Designing a nanobody against a LAGLIDADG homing endonuclease domain

The target is a homing endonuclease LAGLIDADG domain-containing protein from Candidatus Wolfebacteria, possibly just one domain of it: MELWLIGVMLYWAEGGKSIRGIVRFSNSDPEMIKIIMAFFRKICRVPEEKFRGYIHIHPHLDYKKAEKYRSSIANIPLSKFYKTYRKMNRFSKNKKDNLPFGTFDVYILSTELFLKISGWARGIFGSYHK

The starting nanobody, numbered sequentially along its chain, is: QVQLQESGGGLVQAGGSLRLSCAASERISDIAVVGWFRQAPGREREFLAQIISINDLTYYAESVKDRTTISRDNAKNTVYLEMNNLNADDTGIYFCAAAFFPVDPKPEQYEYWGQGTQVTVSS

In silico complex, binder last:
Amino acid sequence: MELWLIGVMLYWAEGGKSIRGIVRFSNSDPEMIKIIMAFFRKICRVPEEKFRGYIHIHPHLDYKKAEKYRSSIANIPLSKFYKTYRKMNRFSKNKKDNLPFGTFDVYILSTELFLKISGWARGIFGSYHK
Amino acid sequence: QVQLQESGGGLVQAGGSLRLSCAASERISDIAVVGWFRQAPGREREFLAQIISINDLTYYAESVKDRTTISRDNAKNTVYLEMNNLNADDTGIYFCAAAFFPVDPKPEQYEYWGQGTQVTVSS
Repeated sequence: MELWLIGVMLYWAEGGKSIRGIVRFSNSDPEMIKIIMAFFRKICRVPEEKFRGYIHIHPHLDYKKAEKYRSSIANIPLSKFYKTYRKMNRFSKNKKDNLPFGTFDVYILSTELFLKISGWARGIFGSYHK
Repeated sequence: QVQLQESGGGLVQAGGSLRLSCAASERISDIAVVGWFRQAPGREREFLAQIISINDLTYYAESVKDRTTISRDNAKNTVYLEMNNLNADDTGIYFCAAAFFPVDPKPEQYEYWGQGTQVTVSS
């Protein structure tokens, strides 16, 4: 119950809701990543092979060190990371140089999970709008 | 670097169909997402469709989803956009775009862009 409610509300606050079938959570805080990964693993029962990682990092910073760090925090193998974009773009232009490990994204490509989390969030909101 | 080249544009009759191609300089399987956009005269660039390389997950703009198909052919290293039942509002420049992670369906999120191909729908 506690982890379920925390995970659903955290996902609603910080997670990707715009594309059906893409479950995405983005954060720079390792504690937020640990919580959402526990939600995905223990509550959502996501198979390990479905996790993908990605880092958004300033192009002047060491992306390989950041990937290793994020891999260890999320317990997602480096072989499951999307290719890090190292050129200046809108995302990297908006990031501060003092984020040595960037921002981490976890992706789960699943329409079923996307709809399940969405339905849970709507159910919670329905309970409080009466 | 990824270079993208669109082809298949031109003049199409109203009620007809289009099939656009996007050739990539990198293997399509190594690109996380490929999307199609269009820009009508005097309007902002509009998302149409995208396809995720890992599992061919597709996502379509609501306004065109009933008549649009995005697909890929890894052997030809090409992504296609098919759109049926064209009307004058479909006239514009059609762009292919790519990113190395699954981006939101917004033009500012995509990392690489083609030059575009003109599609004109006649009455």

All structures and outcomes here are computed predictions, untested by experiment.

Should we worry that the nanobody mutations F100→W/F101→R might wreck binding? In CDR3, F100 rests on target K83, and F101 lies among target Y54, H56, Y82 and F91. No, binding is predicted to improve, and this variant becomes the parent sequence for the next round. W100 stays on K83, while R101 lies against Y54 and Y82 and hydrogen-bonds to target Y107. Arginine may suit these tyrosines by offering both a flat surface and hydrogen-bond donors, though either mutation could supply the gain.

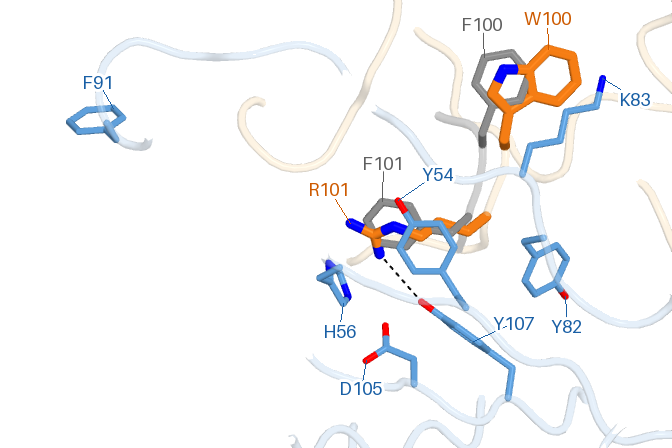
F100→W/F101→R near target Y54, Y82, K83 and Y107, with old side chains gray, new ones orange and target residues blue. These views use one predicted model apiece and draw its polar contacts as dashes; the text follows the consensus of the predictions, so the two can differ.

Is it correct to say that R101→W/D104→M/Y112→L outperforms the parent sequence? R101 sits among the target's tyrosines, D104 forms a salt bridge with target R24 and a hydrogen bond to S18, and Y112 leans on target Y85. No, it is predicted to do far worse. W101 fits among the rings and bonds to Y54, but M104 only grazes the target, L112 lets go, and the nanobody's P102 loses its backbone hydrogen bond to Y107. Those losses probably outweigh the new packing.

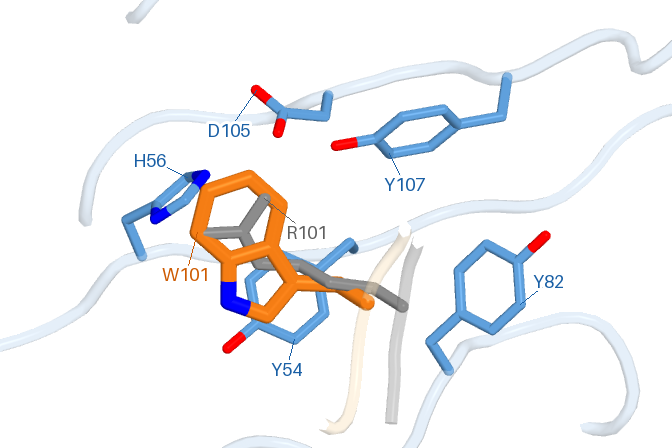
R101→W beside target Y54, H56, Y82 and Y107.

Is R101→K/P102→E an improvement? R101 and the backbone of P102 both hydrogen-bond to target Y107, and the proline ring nestles against I22, Y82 and Y107. No, it is a large predicted step backward, with no reliable placement on the target. Contacts therefore cannot explain it, but losing a rigid proline and putting a charge in a hydrophobic spot could both hurt.

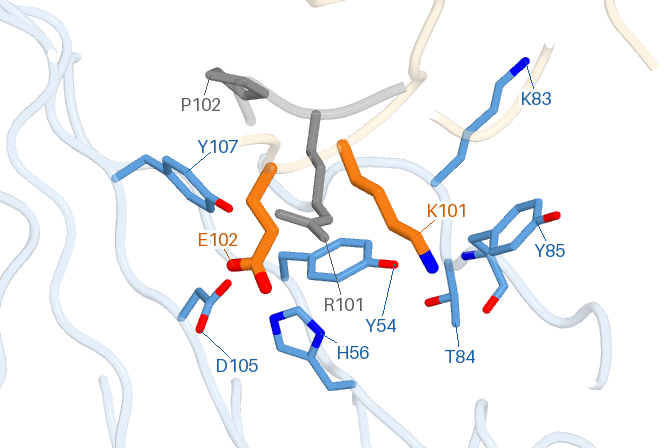
R101→K/P102→E laid onto the parent's pose, near target Y54, H56, K83 and Y107.

Could Y59→R/W100→L/D104→E spoil binding? Y59, in CDR2, covers target I19 and bonds to the S18 backbone, W100 touches K83, and D104 pairs with R24. Yes, predicted binding worsens. L100 reaches K83 and Y85, but R59 leaves I19, and R101 loses its bond to Y107. E104 still bonds to S18 yet misses R24, suggesting that the salt bridge depends on length as well as charge.

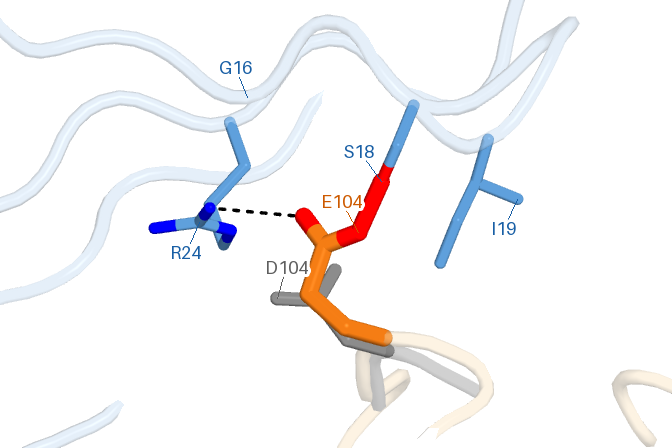
D104→E beside target S18, I19 and R24.

Would it be fair to say that P102→R/E111→Y beats the parent sequence? P102 sits against target I22, Y82 and Y107, and E111, later in CDR3, touches target Y85. No, it is predicted to fall far short, and its position on the target is uncertain. A long, charged arginine may be a poor fit for the proline's niche, although the tyrosine's part is unknown.

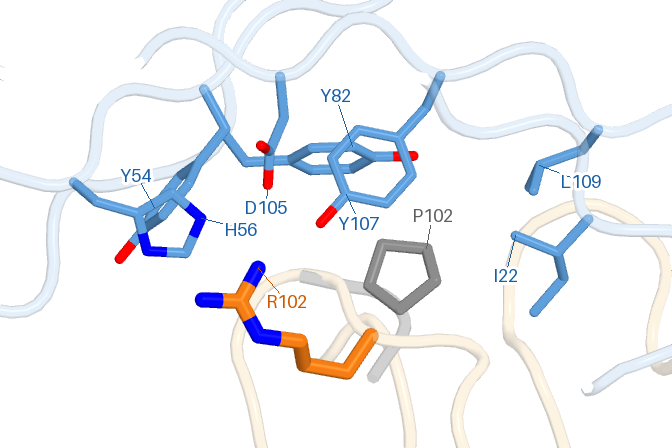
P102→R laid onto the parent's pose, among target I22, Y82, Y107 and L109.

Does Y59→F/D104→N/Y112→A improve matters? Y59 and D104 both hydrogen-bond to target S18, D104 also holds R24, and Y112 touches Y85. No, it is a predicted step backward. F59 spreads over target I19, R20 and I22 but has no hydroxyl for S18. Neutral N104 keeps S18 without the salt bridge, A112 hardly reaches Y85, and R101 loses Y82 and its Y107 bond. The lost polar contacts are a plausible cause.

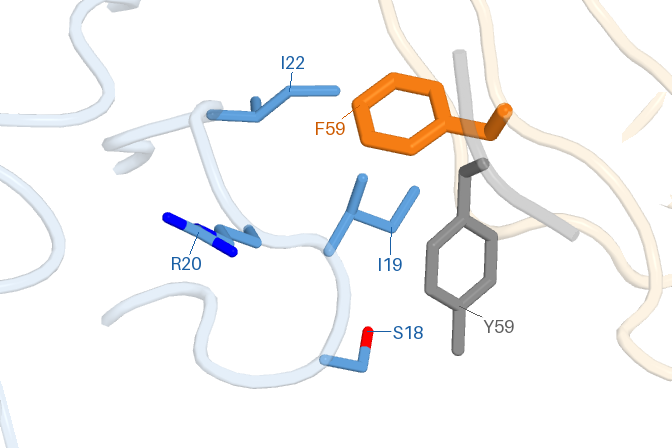
Y59→F beside target S18, I19, R20 and I22.

Is there reason to fear I52→E/P102→A/D104→L? The nanobody's I52, in CDR2, only brushes target I22 and L109, while P102 bonds to Y107 and D104 to R24 and S18. Yes, binding is predicted to worsen greatly. The nanobody shifts, and E52 finds a salt bridge with target R52 and a hydrogen bond to Y82. However, A102 and L104 make only packing contacts, so the new bonds seem not to repay those lost in CDR3.

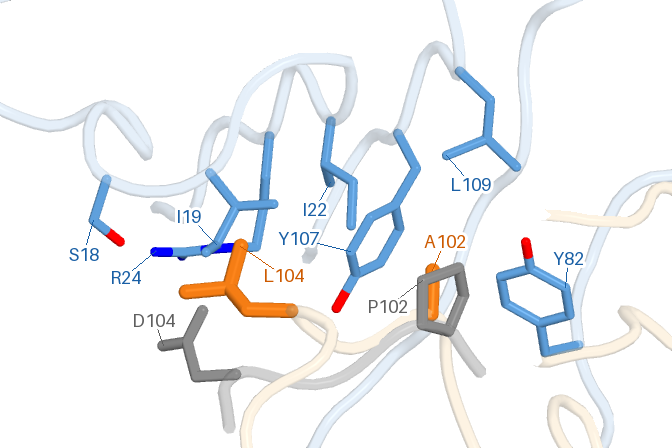
P102→A/D104→L near target I22, R24, Y82 and Y107.

Can we say that I52→M/R101→W outperforms the parent sequence? I52 skims target I22 and L109, and R101 touches Y54 and Y82 while bonding to Y107. No, it underperforms in the prediction. M52 settles on I22 and L109, and W101 again fills the aromatic patch, but Y112 leaves Y85. The P102 backbone bond to Y107 disappears, as it did with W101 before, hinting that the bulky ring disturbs its neighbor.

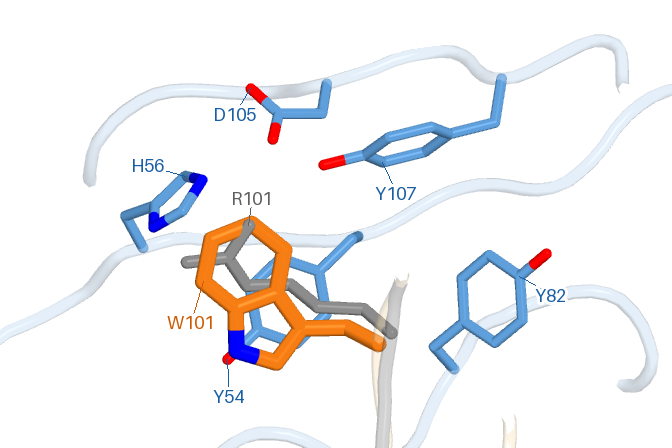
R101→W among target Y54, H56, Y82 and Y107.

Is I52→V/A99→G/E111→D a step up? I52 has slight contact with target I22 and L109, A99 in CDR3 has no lasting contact, and E111 touches Y85. No, it is predicted to be a step down. The three smaller residues behave much like the originals, so the contacts do not explain the result. Glycine might make the loop floppier.

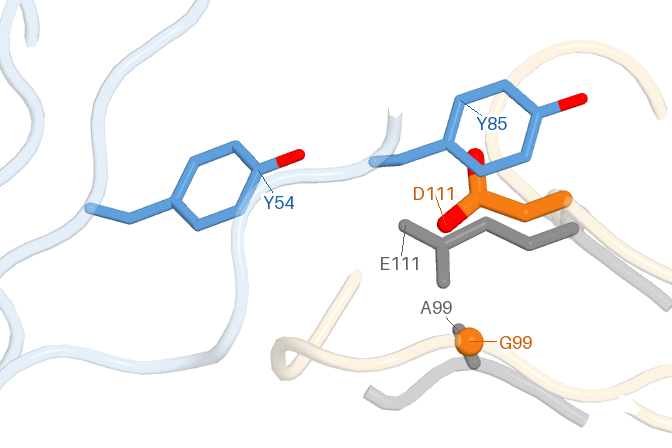
A99→G/E111→D near target Y54 and Y85.

Might W100→E/R101→V/P102→I ruin binding? This stretch of CDR3 covers target K83, Y54, Y82, I22 and Y107. Yes, predicted binding is far worse, and no dependable bound arrangement emerges. Replacing three consecutive interface residues probably disrupts both the loop's shape and its fit, and none can be blamed alone.

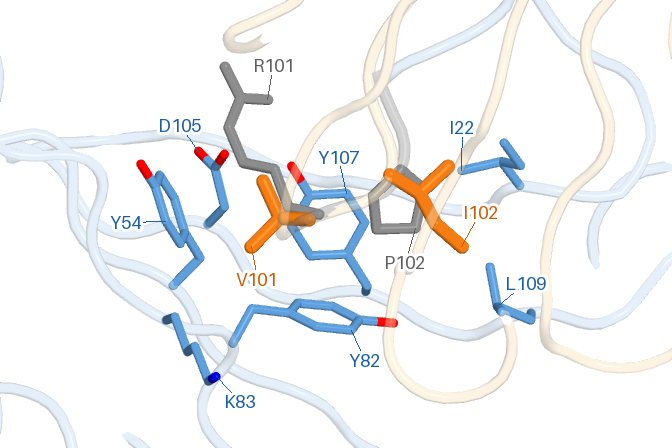
R101→V/P102→I laid onto the parent's pose, near target I22, Y54, Y82 and Y107.

Is it true that R101→K/D104→A/P105→Y does better than the parent sequence? R101 bonds to target Y107, D104 to R24 and S18, and the nanobody's P105 rests on target I19. No, it is predicted to do much worse, without a trustworthy pose to inspect. Alanine cannot form the salt bridge, and lysine keeps arginine's charge but lacks its flat end group, so several losses may add up.

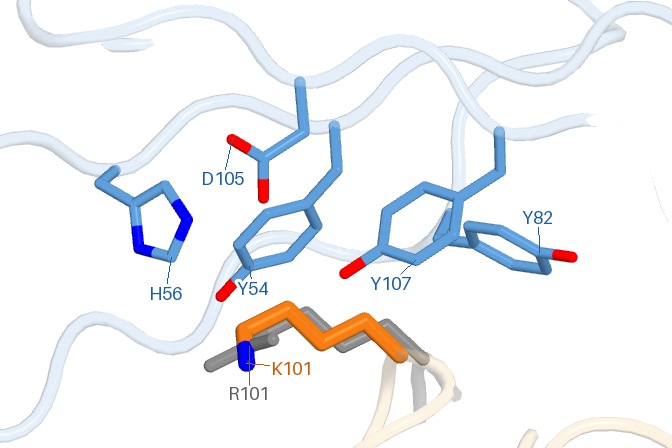
R101→K beside target Y54, H56, Y82 and Y107.

Is L57→Q/D104→Y/E111→L an advance? L57, in CDR2, lies on target G21, D104 pairs with R24, and E111 touches Y85. No, the prediction shows a large setback. Q57 keeps G21 and adds a hydrogen bond to the target's R20 backbone, and L111 keeps Y85. Y104 merely leans on S18 and I19, which makes the loss of the aspartate's bonds the likeliest cause.

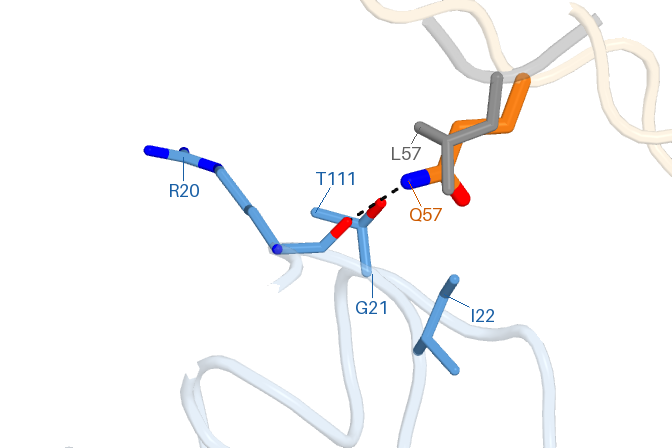
L57→Q beside target R20, G21 and I22.

Should L57→P/Y59→H/P102→S worry us? L57 and Y59 cover target G21, I19 and S18, while P102 sits against I22, Y82 and Y107. Yes, predicted binding drops sharply, and the model cannot place the nanobody with confidence. A new proline may distort CDR2, while serine may leave CDR3 looser and less able to pack.

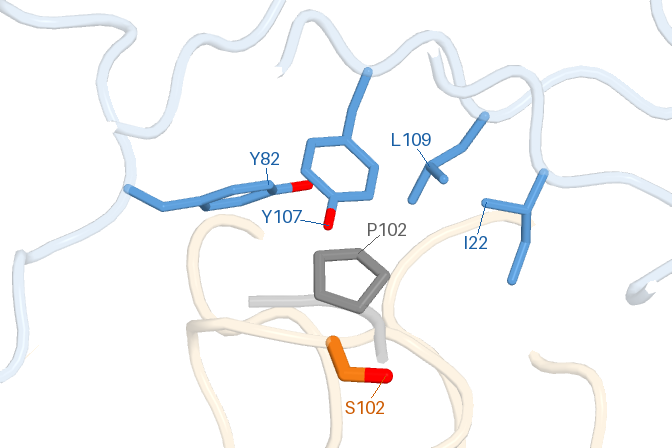
P102→S near target I22, Y82, Y107 and L109.

Is it accurate to say that I54→L/D104→N/Y112→T outdoes the parent sequence? The nanobody's I54, in CDR2, grazes target Y82 and L109, D104 holds R24 and S18, and Y112 touches Y85. No, it is predicted to underperform. L54 meets L109, but N104 hardly engages the target and T112 loses Y85. Asparagine has roughly aspartate's shape without its charge, which again suggests that the charge matters.

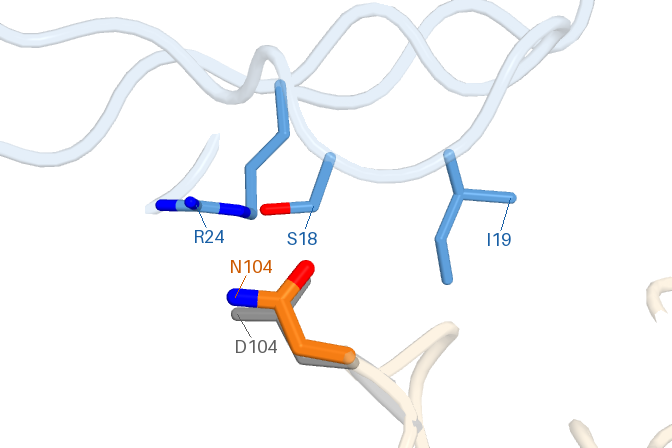
D104→N beside target S18, I19 and R24.

Is I52→L/L57→F an improvement? In CDR2, I52 lightly touches target I22 and L109, and L57 lies on G21. No, it is predicted to be on par, so the parent sequence stays. L52 rests on L109, and F57 trades G21 for target R20. These positions seem to tolerate such hydrophobic swaps without much benefit.

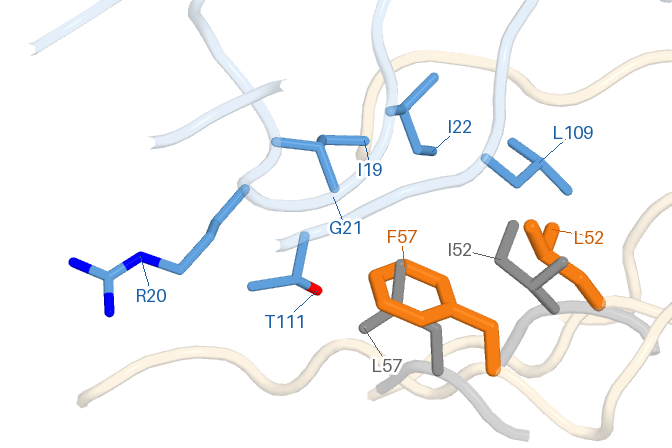
I52→L/L57→F near target R20, G21, I22 and L109.

Could Y59→M/P102→N/E111→N damage binding? Y59 contacts target S18 and I19, P102 contacts I22, Y82 and Y107, and E111 contacts Y85. Yes, predicted binding is far worse, with no convincing pose and thus no new contacts to read. The loss of P102 is the main suspect, since every variant lacking it has fared very poorly.

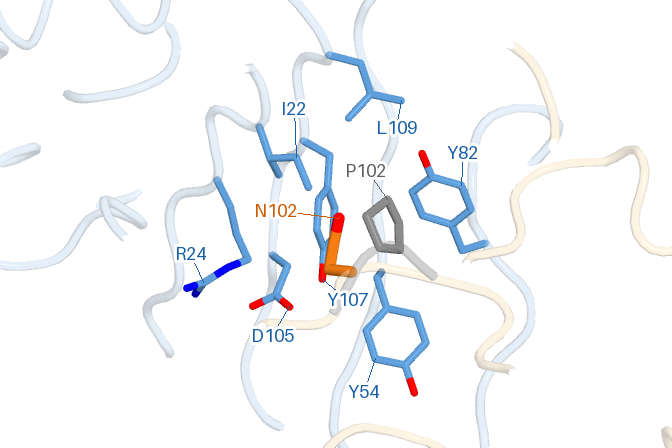
P102→N laid onto the parent's pose, among target I22, Y82, Y107 and L109.

Is it correct that I54→E/Q109→D/E111→F outperforms the parent sequence? I54 only skims target Y82 and L109, Q109 in CDR3 has no stable contact, and E111 touches Y85. Yes, it is predicted to bind better, and it becomes the parent sequence. E54 forms a salt bridge with target R52, hydrogen-bonds to Y82 and lies against L109. F111 stays on Y85, and D109 remains out of contact. The new charge pair, gained without giving up CDR3's bonds, is the likeliest reason, though E54 is not tested alone.

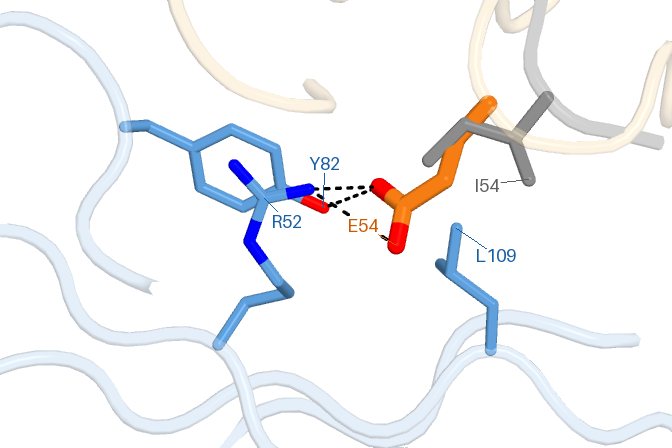
I54→E beside target R52, Y82 and L109.

Does S53→F/W100→Y/P105→D improve on the parent sequence? S53, in CDR2, makes no lasting contact, W100 rests on target K83, and P105 on I19. Yes, it is a predicted improvement, and all three mutations are kept. Y100 spans K83 and Y85, the nanobody's new D105 still touches I19, and F53 stays clear of the target. D104 loses its S18 bond, but P102 reaches target L109, and D30 in CDR1 gains a salt bridge with K83. The smaller ring at 100 may give D30 room, though the credit cannot be divided.

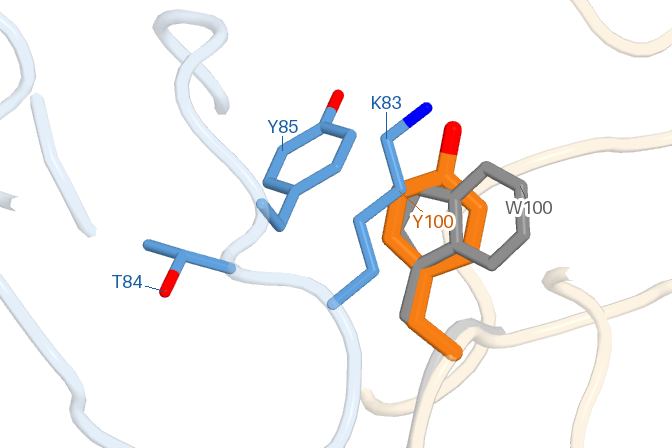
W100→Y beside target K83, T84 and Y85.

This variant is the best overall, with a confidently modelled interface and far better predicted binding than the start. It carries S53→F/I54→E/F100→Y/F101→R/P105→D/Q109→D/E111→F, and its sequence is: QVQLQESGGGLVQAGGSLRLSCAASERISDIAVVGWFRQAPGREREFLAQIIFENDLTYYAESVKDRTTISRDNAKNTVYLEMNNLNADDTGIYFCAAAYRPVDDKPEDYFYWGQGTQVTVSS

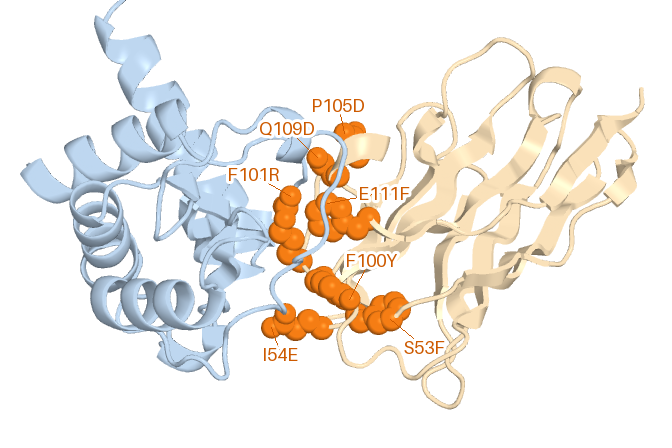
The final complex, with the target pale blue, the nanobody pale orange and side chains that differ from the start as orange spheres.

The predictions favor a binder that combines a close fit to the target's tyrosines with acidic partners for its basic residues, although every round changes several positions at once. At the center, they favor arginine at nanobody position 101, against target Y54, H56, Y82 and Y107, and proline at 102, against I22, Y82, Y107 and L109, with its backbone bonded to Y107. Around these, nanobody D104 pairs with target R24, E54 with R52, and D30 with K83. Aromatic residues at nanobody positions 100, 111 and 112 cover target Y85, Y59 covers I19, and hydrophobic residues suit 52 and 57.

The predictions argue against replacing P102 or D104, even with glutamate or asparagine at 104, and against tryptophan, lysine or valine at 101. Variants that give up Y59 or Y112 also fall behind, though always alongside changes to 102 or 104. New contacts appear to help most when the central CDR3 contacts stay intact.